Designing a nanobody against a DUF7344 domain

A glutamine on a helix, within reach of two binder loops, was the landmark of this site on the DUF7344 domain-containing protein of Natronorubrum texcoconense. All structures and binding effects described here came from computation, not experiment.

Target: MIRHDATVVSMANTALPFKSPPEPELLARYQRILDCLDSLSGAVPVDRLADELLALEPAADVERIRIRLHHSDLPRLEDTGVLSYDRTRRHVRLLE

Starting nanobody: QVQLQESGGGLVQAGGSLRLSCAASGNIRSNDSMGWYRQAPGKEREFVAAIVSGRLTLYADSVKGRFTISRDNAKNTVYLQMNSLKPEDTAVYYCASDGGKYWGQGTQVTVSS

A model of the two together, with the target as the first chain:
Amino acid sequence: MIRHDATVVSMANTALPFKSPPEPELLARYQRILDCLDSLSGAVPVDRLADELLALEPAADVERIRIRLHHSDLPRLEDTGVLSYDRTRRHVRLLE
Amino acid sequence: QVQLQESGGGLVQAGGSLRLSCAASGNIRSNDSMGWYRQAPGKEREFVAAIVSGRLTLYADSVKGRFTISRDNAKNTVYLQMNSLKPEDTAVYYCASDGGKYWGQGTQVTVSS
Repeated sequence: MIRHDATVVSMANTALPFKSPPEPELLARYQRILDCLDSLSGAVPVDRLADELLALEPAADVERIRIRLHHSDLPRLEDTGVLSYDRTRRHVRLLE
Repeated sequence: QVQLQESGGGLVQAGGSLRLSCAASGNIRSNDSMGWYRQAPGKEREFVAAIVSGRLTLYADSVKGRFTISRDNAKNTVYLQMNSLKPEDTAVYYCASDGGKYWGQGTQVTVSS
């Protein structure tokens, strides 16, 4: 089941005529992540990023945000080339 | 309140090009995510392309290499340059912003073989 790459067809259901791209809510979540990283500069600890996102996401808790970042959002964003994610150190950096 | 207006659709022969525009007005931030979706008759709406945070562009696999999304922040306008058009690209194209909170009315693109 592929659900971590914004450009890769997910498993999706058999009724879909096209590959499953990111939903609008996912795009809004990516926007918040990238905006936070842009404001923080440099290599950003995931815990710091999660704290910043907690203030922006309704009904979220920080543990859920950290899990989603580590397992889904940051790997998928890294696949696009917009950032690098050091999974061992749990640091993320915008590329450019 | 944000209003989105698409333009630039039309009839074009396969292999041709079109440029769609999505003008945003109202209380919109210059770096809000904006994207294009399309819906062909009898099919579900599908994602085409998006520009996120002014940094990230995303494309559906079916349009990669043929379509290019761009944004003119001074005009609050997002463009979709569509090259090497195929009959399969025939659809109504919709612009969306703010995670899908706002949608335009759509512009028809018809690619004849």

Numbering runs sequentially along each chain, not by an antibody scheme. The landmark, target Gln31, took hydrogen bonds from CDR1, while CDR2 lay against target Leu27, Tyr30 and Leu34 and reached the acidic Asp35 and Asp38. Each step modified the template, the best design so far. Replaced residues are the binder's, and their contact partners are the target's.

Step 1. Val52→Pro/Ser53→Ile changed a valine resting on Leu27, Tyr30 and Gln31 and a serine that touched Leu34 and hydrogen-bonded to Asp35. Predicted binding was far weaker, with no reliable pose. Proline may have distorted CDR2, and isoleucine lacks the serine's hydroxyl.

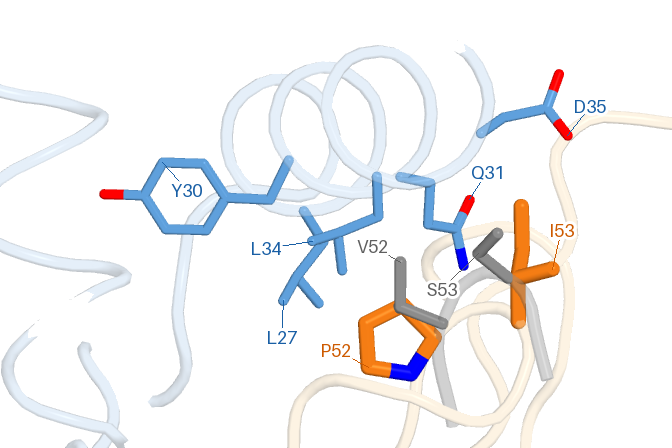
Val52→Pro/Ser53→Ile near Leu27, Gln31 and Asp35, with old side chains gray, new ones orange and target residues blue. The close-ups each come from a single predicted structure, whose polar contacts are dashed; a bond that most other predictions lack is treated as absent in the text.

Step 2. Asn31→Ile/Leu58→Asp replaced a hydrogen-bond partner of Asp35 and a leucine grazing Pro22 and Leu27. The variant underperformed badly in silico and could not be placed confidently. Losing the bond or bringing charge to a nonpolar patch could explain this.

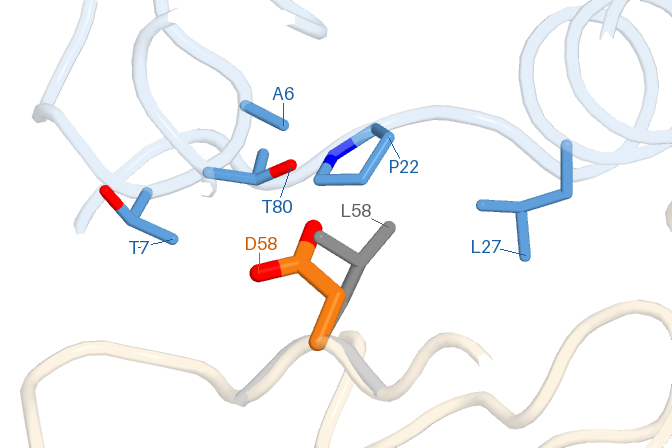
Leu58→Asp near Pro22 and Leu27, overlaid on the template's pose.

Step 3. Val52→Lys/Leu56→Gly altered the valine on Leu27, Tyr30 and Gln31 and a leucine nestled against Leu34, Thr80 and Val82. The predicted effect was strongly negative. No dependable pose emerged, plausibly because both replacements removed hydrophobic packing.

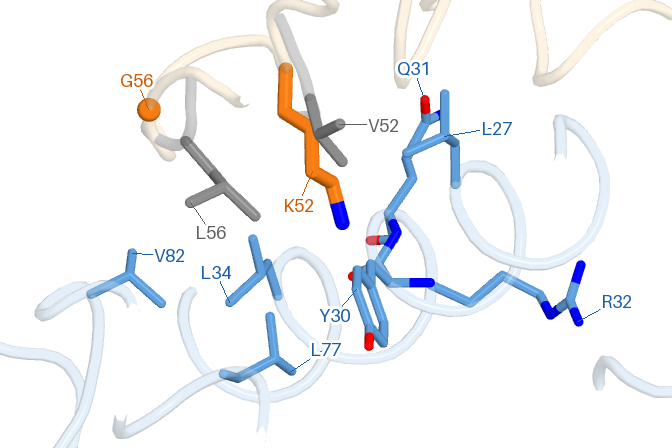
Val52→Lys/Leu56→Gly near Leu27, Tyr30 and Leu34, overlaid on the template's pose.

Step 4. Asn31→Gly/Ser53→Asn/Leu56→Tyr changed both hydrogen-bond partners of Asp35 and the leucine against Leu34, Thr80 and Val82. This was expected to be a weaker binder. Its pose was uncertain, but glycine offers no side-chain bond, and tyrosine may have been too bulky.

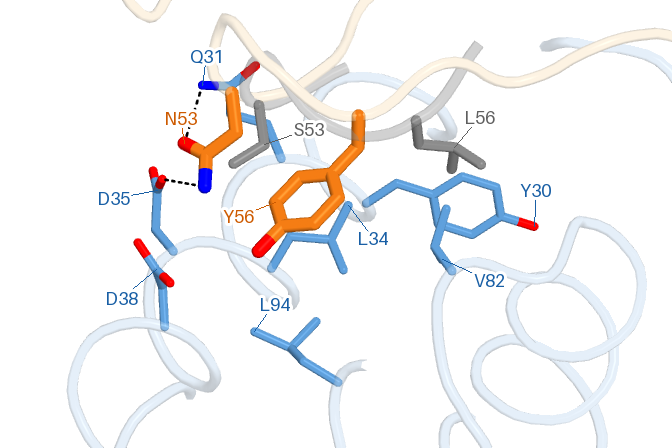
Ser53→Asn/Leu56→Tyr near Leu34, Asp35 and Val82.

Step 5. Ser33→Ile/Gly54→Asn replaced a serine hydrogen-bonded to Gln31 and a glycine without lasting contacts. The variant outperformed the template in silico and succeeded it. Ile33 lay against Leu27 and Gln31, Asn54 stayed free, and a shifted pose brought binder Leu56 onto Tyr30 and Leu77. Added nonpolar contact probably outweighed the lost hydrogen bonds.

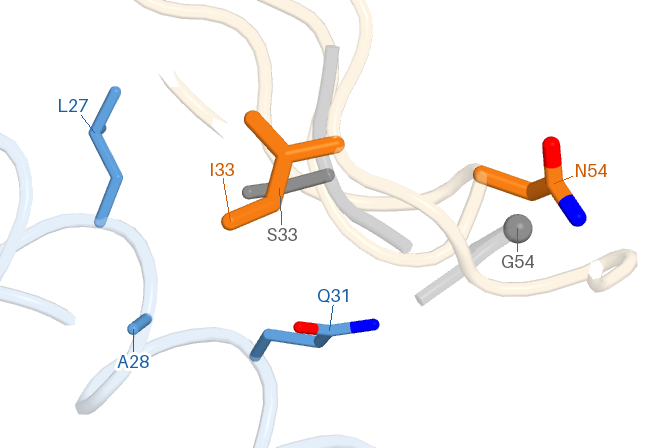
Ser33→Ile/Gly54→Asn near Leu27, Ala28 and Gln31.

Step 6. Asp32→Glu/Ile33→His/Leu58→Met changed an aspartate now only brushing Gln31, the isoleucine on Leu27 and Gln31, and a leucine skimming Ala15 and Leu27. Predicted binding was stronger, and all three were carried forward. His33 covered Leu27 and Ala28 and made a backbone hydrogen bond with Gln31, Met58 met Pro22 and Tyr30, and Glu32 stayed marginal. As the pose moved, binder Arg29 gained a salt bridge to Asp35, while Leu56 left Tyr30 and Leu77. Combining packing with polar pairing may have helped.

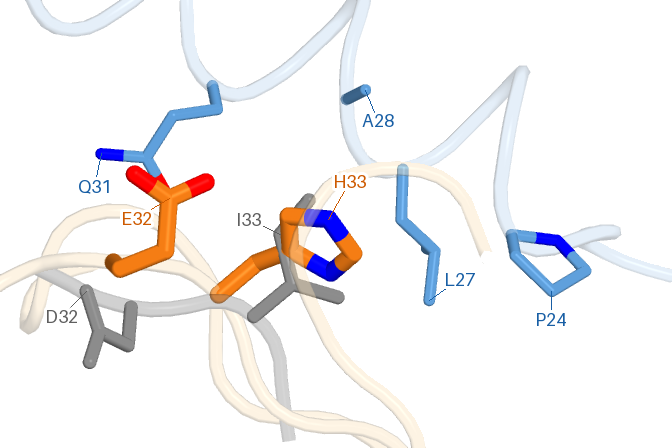
Asp32→Glu/Ile33→His near Leu27, Ala28 and Gln31.

Step 7. Ser53→Asn/Thr57→Val replaced the serine touching Gln31, Leu34 and Asp35 and a threonine with no persistent partner. The predicted effect was positive, making this the template. Asn53 kept those contacts and added a hydrogen bond to Asp38, while Val57 merely grazed His4. In the adjusted pose, binder Glu32 settled on Gln31 and Leu56 left Leu34. The amide's longer reach was a plausible benefit, suggesting that step 4 suffered from its other replacements.

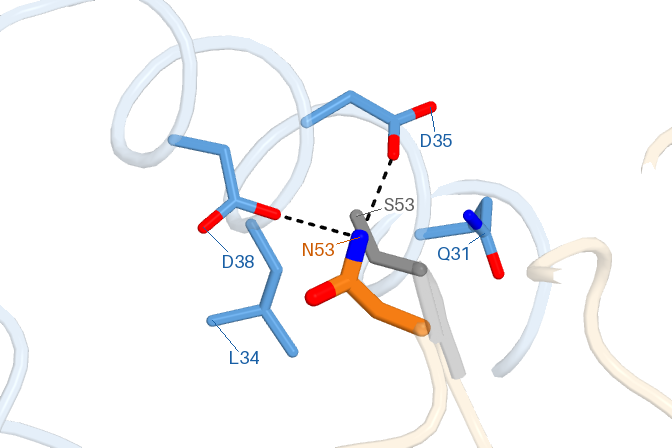
Ser53→Asn near Leu34, Asp35 and Asp38.

Step 8. Glu32→Gln/Leu56→Phe/Met58→Val changed residues resting on Gln31, Thr80 and Leu27, respectively. Predicted binding fell sharply. Gln32 hydrogen-bonded to Gln31, Phe56 spread across a patch including Tyr30, Leu34 and Leu77, and Val58 met Leu16 and Pro22. However, binder Asn31 lost its bonds to Gln31 and Asp35, and Asn53 its backbone bond with Gln31. The extra packing apparently could not compensate.

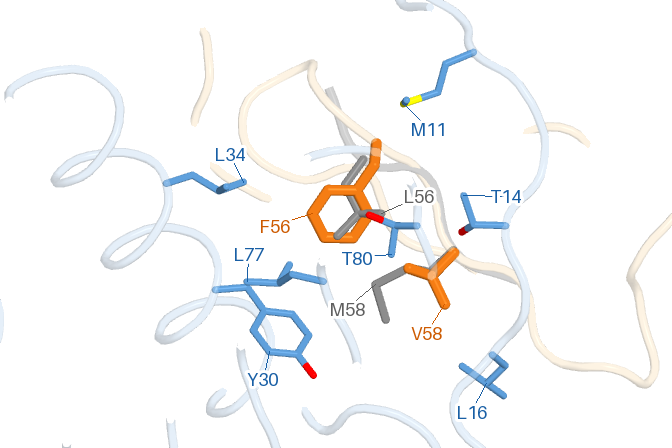
Leu56→Phe/Met58→Val near Leu16, Tyr30 and Leu77, with the template overlaid on the new pose.

Step 9. Ile51→Val/Val52→Met/Asn53→Val altered a noncontacting isoleucine, the valine on Leu27, Tyr30 and Gln31, and the asparagine bonded to Gln31, Asp35 and Asp38. A much weaker binder was expected, and no trustworthy pose appeared. Methionine may have crowded the helix, or branched Val53 may have fitted poorly.

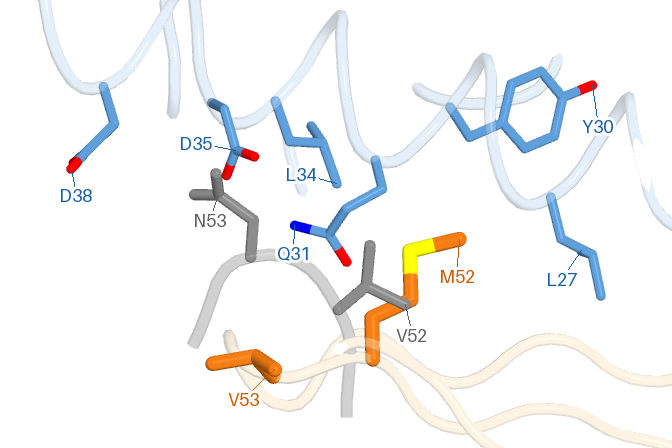
Val52→Met/Asn53→Val near Tyr30, Gln31 and Asp35.

Step 10. Glu32→Ser/Tyr59→Phe replaced the glutamate lying on Gln31 and a tyrosine without steady contacts. The design underperformed greatly in silico. Ser32 hardly reached Gln31, and Phe59 brushed Pro17 and Phe18. The pose shifted, separating binder Tyr37 from Pro24 and Val52 from Leu27, and breaking Asn53's backbone bond with Gln31. Serine was perhaps too short to steady the interface.

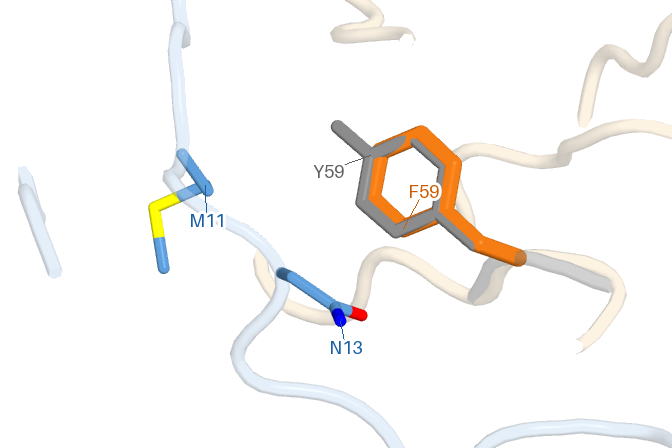
Tyr59→Phe near Met11 and Asn13, with the template overlaid on the new pose.

Step 11. Leu56→Thr/Gly100→Asp changed the leucine on Thr80 and a CDR3 glycine just reaching Pro24. The predicted effect was severely negative, leaving the pose unresolved. Threonine offers less nonpolar surface, and aspartate may have been repelled by nearby target Glu23 and Glu25.

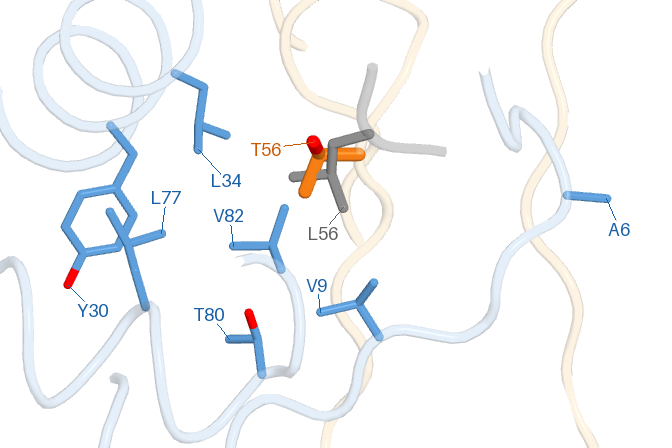
Leu56→Thr near Leu34, Thr80 and Val82.

Step 12. Arg29→Lys/Val52→Ile/Arg55→Tyr replaced Asp35's salt-bridge partner, the valine on Leu27, Tyr30 and Gln31, and an arginine that paired with Asp38 and Glu96 and touched His4, Val82 and Leu94. Predicted binding was much weaker. Lys29 and Ile52 preserved their predecessors' contacts, but Tyr55 retained only Val82, and binder Asn31 lost Asp35 as the pose moved. Losing Arg55's charge was the likeliest cause.

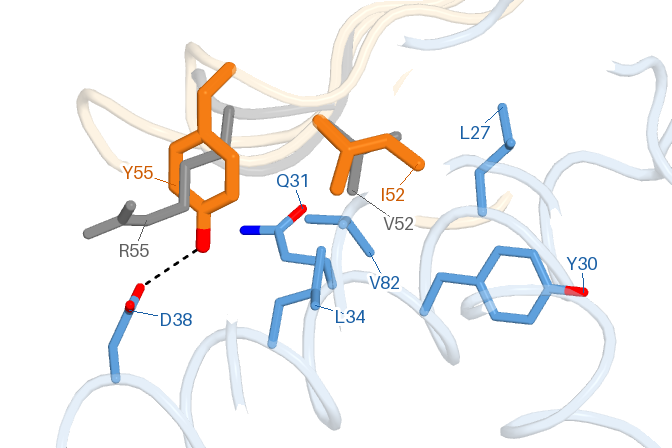
Val52→Ile/Arg55→Tyr near Tyr30, Asp38 and Val82, with the template overlaid on the new pose.

Step 13. Ile51→Val/Val57→Leu changed a residue without stable contacts and one skimming His4. Predicted binding was essentially unchanged, so the template stayed. Although the pose shifted, neither new side chain engaged the target, which probably explained the tolerance.

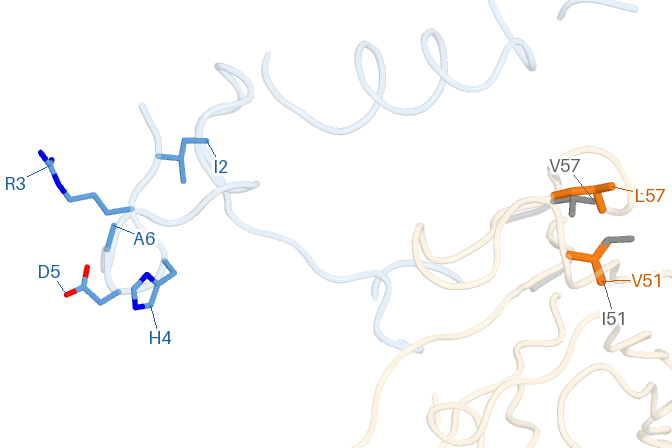
Ile51→Val/Val57→Leu near His4 and Asp5.

Step 14. Asn31→Phe/Glu32→Asp replaced the asparagine bonded to Gln31 and Asp35 and the glutamate against Gln31. The variant was expected to be a far weaker binder. Phe31 found no lasting partner, and Asp32 touched Gln31 but sat near the like-charged Asp35. Binder Arg29 lost its salt bridge, and Asn53 its bonds to Gln31 and Asp38. Repulsion and lost bonding probably unsettled the polar network.

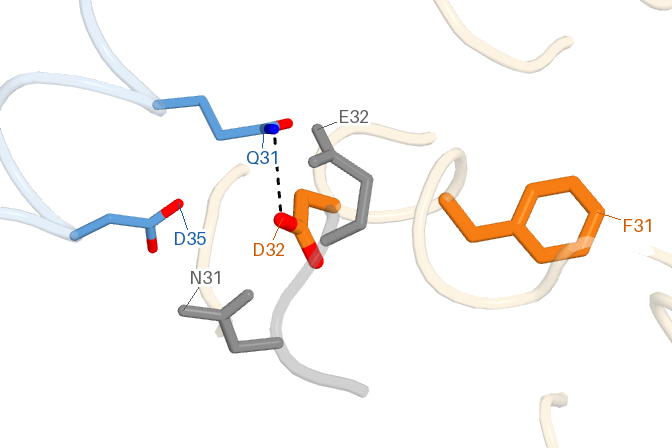
Asn31→Phe/Glu32→Asp near Gln31 and Asp35.

Step 15. Asn53→Leu/Tyr59→Phe changed the asparagine contacting Gln31, Leu34, Asp35 and Asp38 and the noncontacting tyrosine. The predicted effect was neutral, and neither replacement was kept. Leu53 lay along Gln31, Leu34 and Asp35, while Phe59 stayed free. In the shifted pose, binder Asn31 lost its bonds, but Glu32 bonded to Gln31 and Leu56 regained Leu34. Packing apparently offset lost hydrogen bonds, and tolerance of Phe59 pointed toward Ser32 as the problem in step 10.

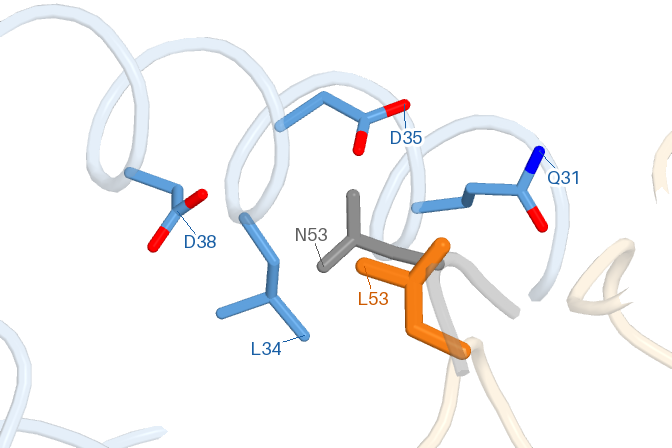
Asn53→Leu near Gln31, Leu34 and Asp35.

Step 16. Arg55→His/Val57→Leu/Gly99→Met replaced the arginine bridging Asp38 and Glu96, the valine grazing His4, and a glycine lightly touching Pro24, Glu25 and Ala28. The variant underperformed heavily in silico. His55 only hydrogen-bonded to Asp38, Leu57 had no steady partner, and Met99 lay on Glu25 and Ala28. Since Leu57 was tolerated in step 13, the lost salt bridges were again the main suspect.

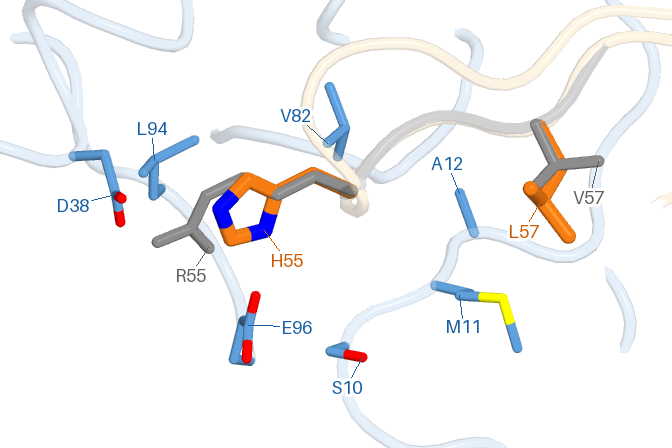
Arg55→His/Val57→Leu near Asp38 and Glu96, with the template overlaid on the new pose.

The best design came from step 7 and carried Asp32→Glu/Ser33→His/Ser53→Asn/Gly54→Asn/Thr57→Val/Leu58→Met. Its interface was confidently modelled, and its predicted binding was far stronger than the starting nanobody's.

Final nanobody: QVQLQESGGGLVQAGGSLRLSCAASGNIRSNEHMGWYRQAPGKEREFVAAIVNNRLVMYADSVKGRFTISRDNAKNTVYLQMNSLKPEDTAVYYCASDGGKYWGQGTQVTVSS

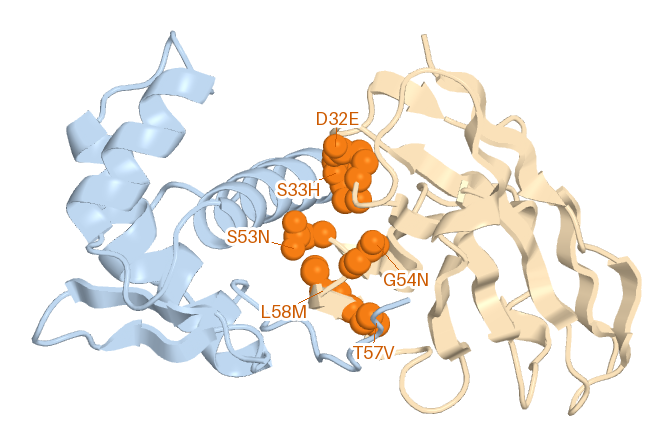
The final complex, with the target pale blue, the binder pale orange and side chains differing from the start as orange spheres.

No replacement was tested alone, so individual preferences remain inferences. The predictions favored a compact Val52 on target Leu27, Tyr30 and Gln31, flanked by His33 and Met58 on Leu27, with a medium-sized aliphatic Leu56 at Thr80. Framework Tyr37 and Trp103 covered target Pro24. The acidic side of the site favored positive charges and hydrogen-bond donors: Arg29 and Asn31 for Asp35, and a long, charged Arg55 for Asp38 and Glu96. Binder position 53 accommodated asparagine or leucine, and Glu32 suited target Gln31.

The predictions argued against removing Arg55's charge, replacing Asn31 with glycine or a hydrophobic residue, shortening Glu32, or departing from Val52 and Leu56. Above all, they favored keeping the network around target Gln31, Asp35 and Asp38 unless other contacts could make up for its loss.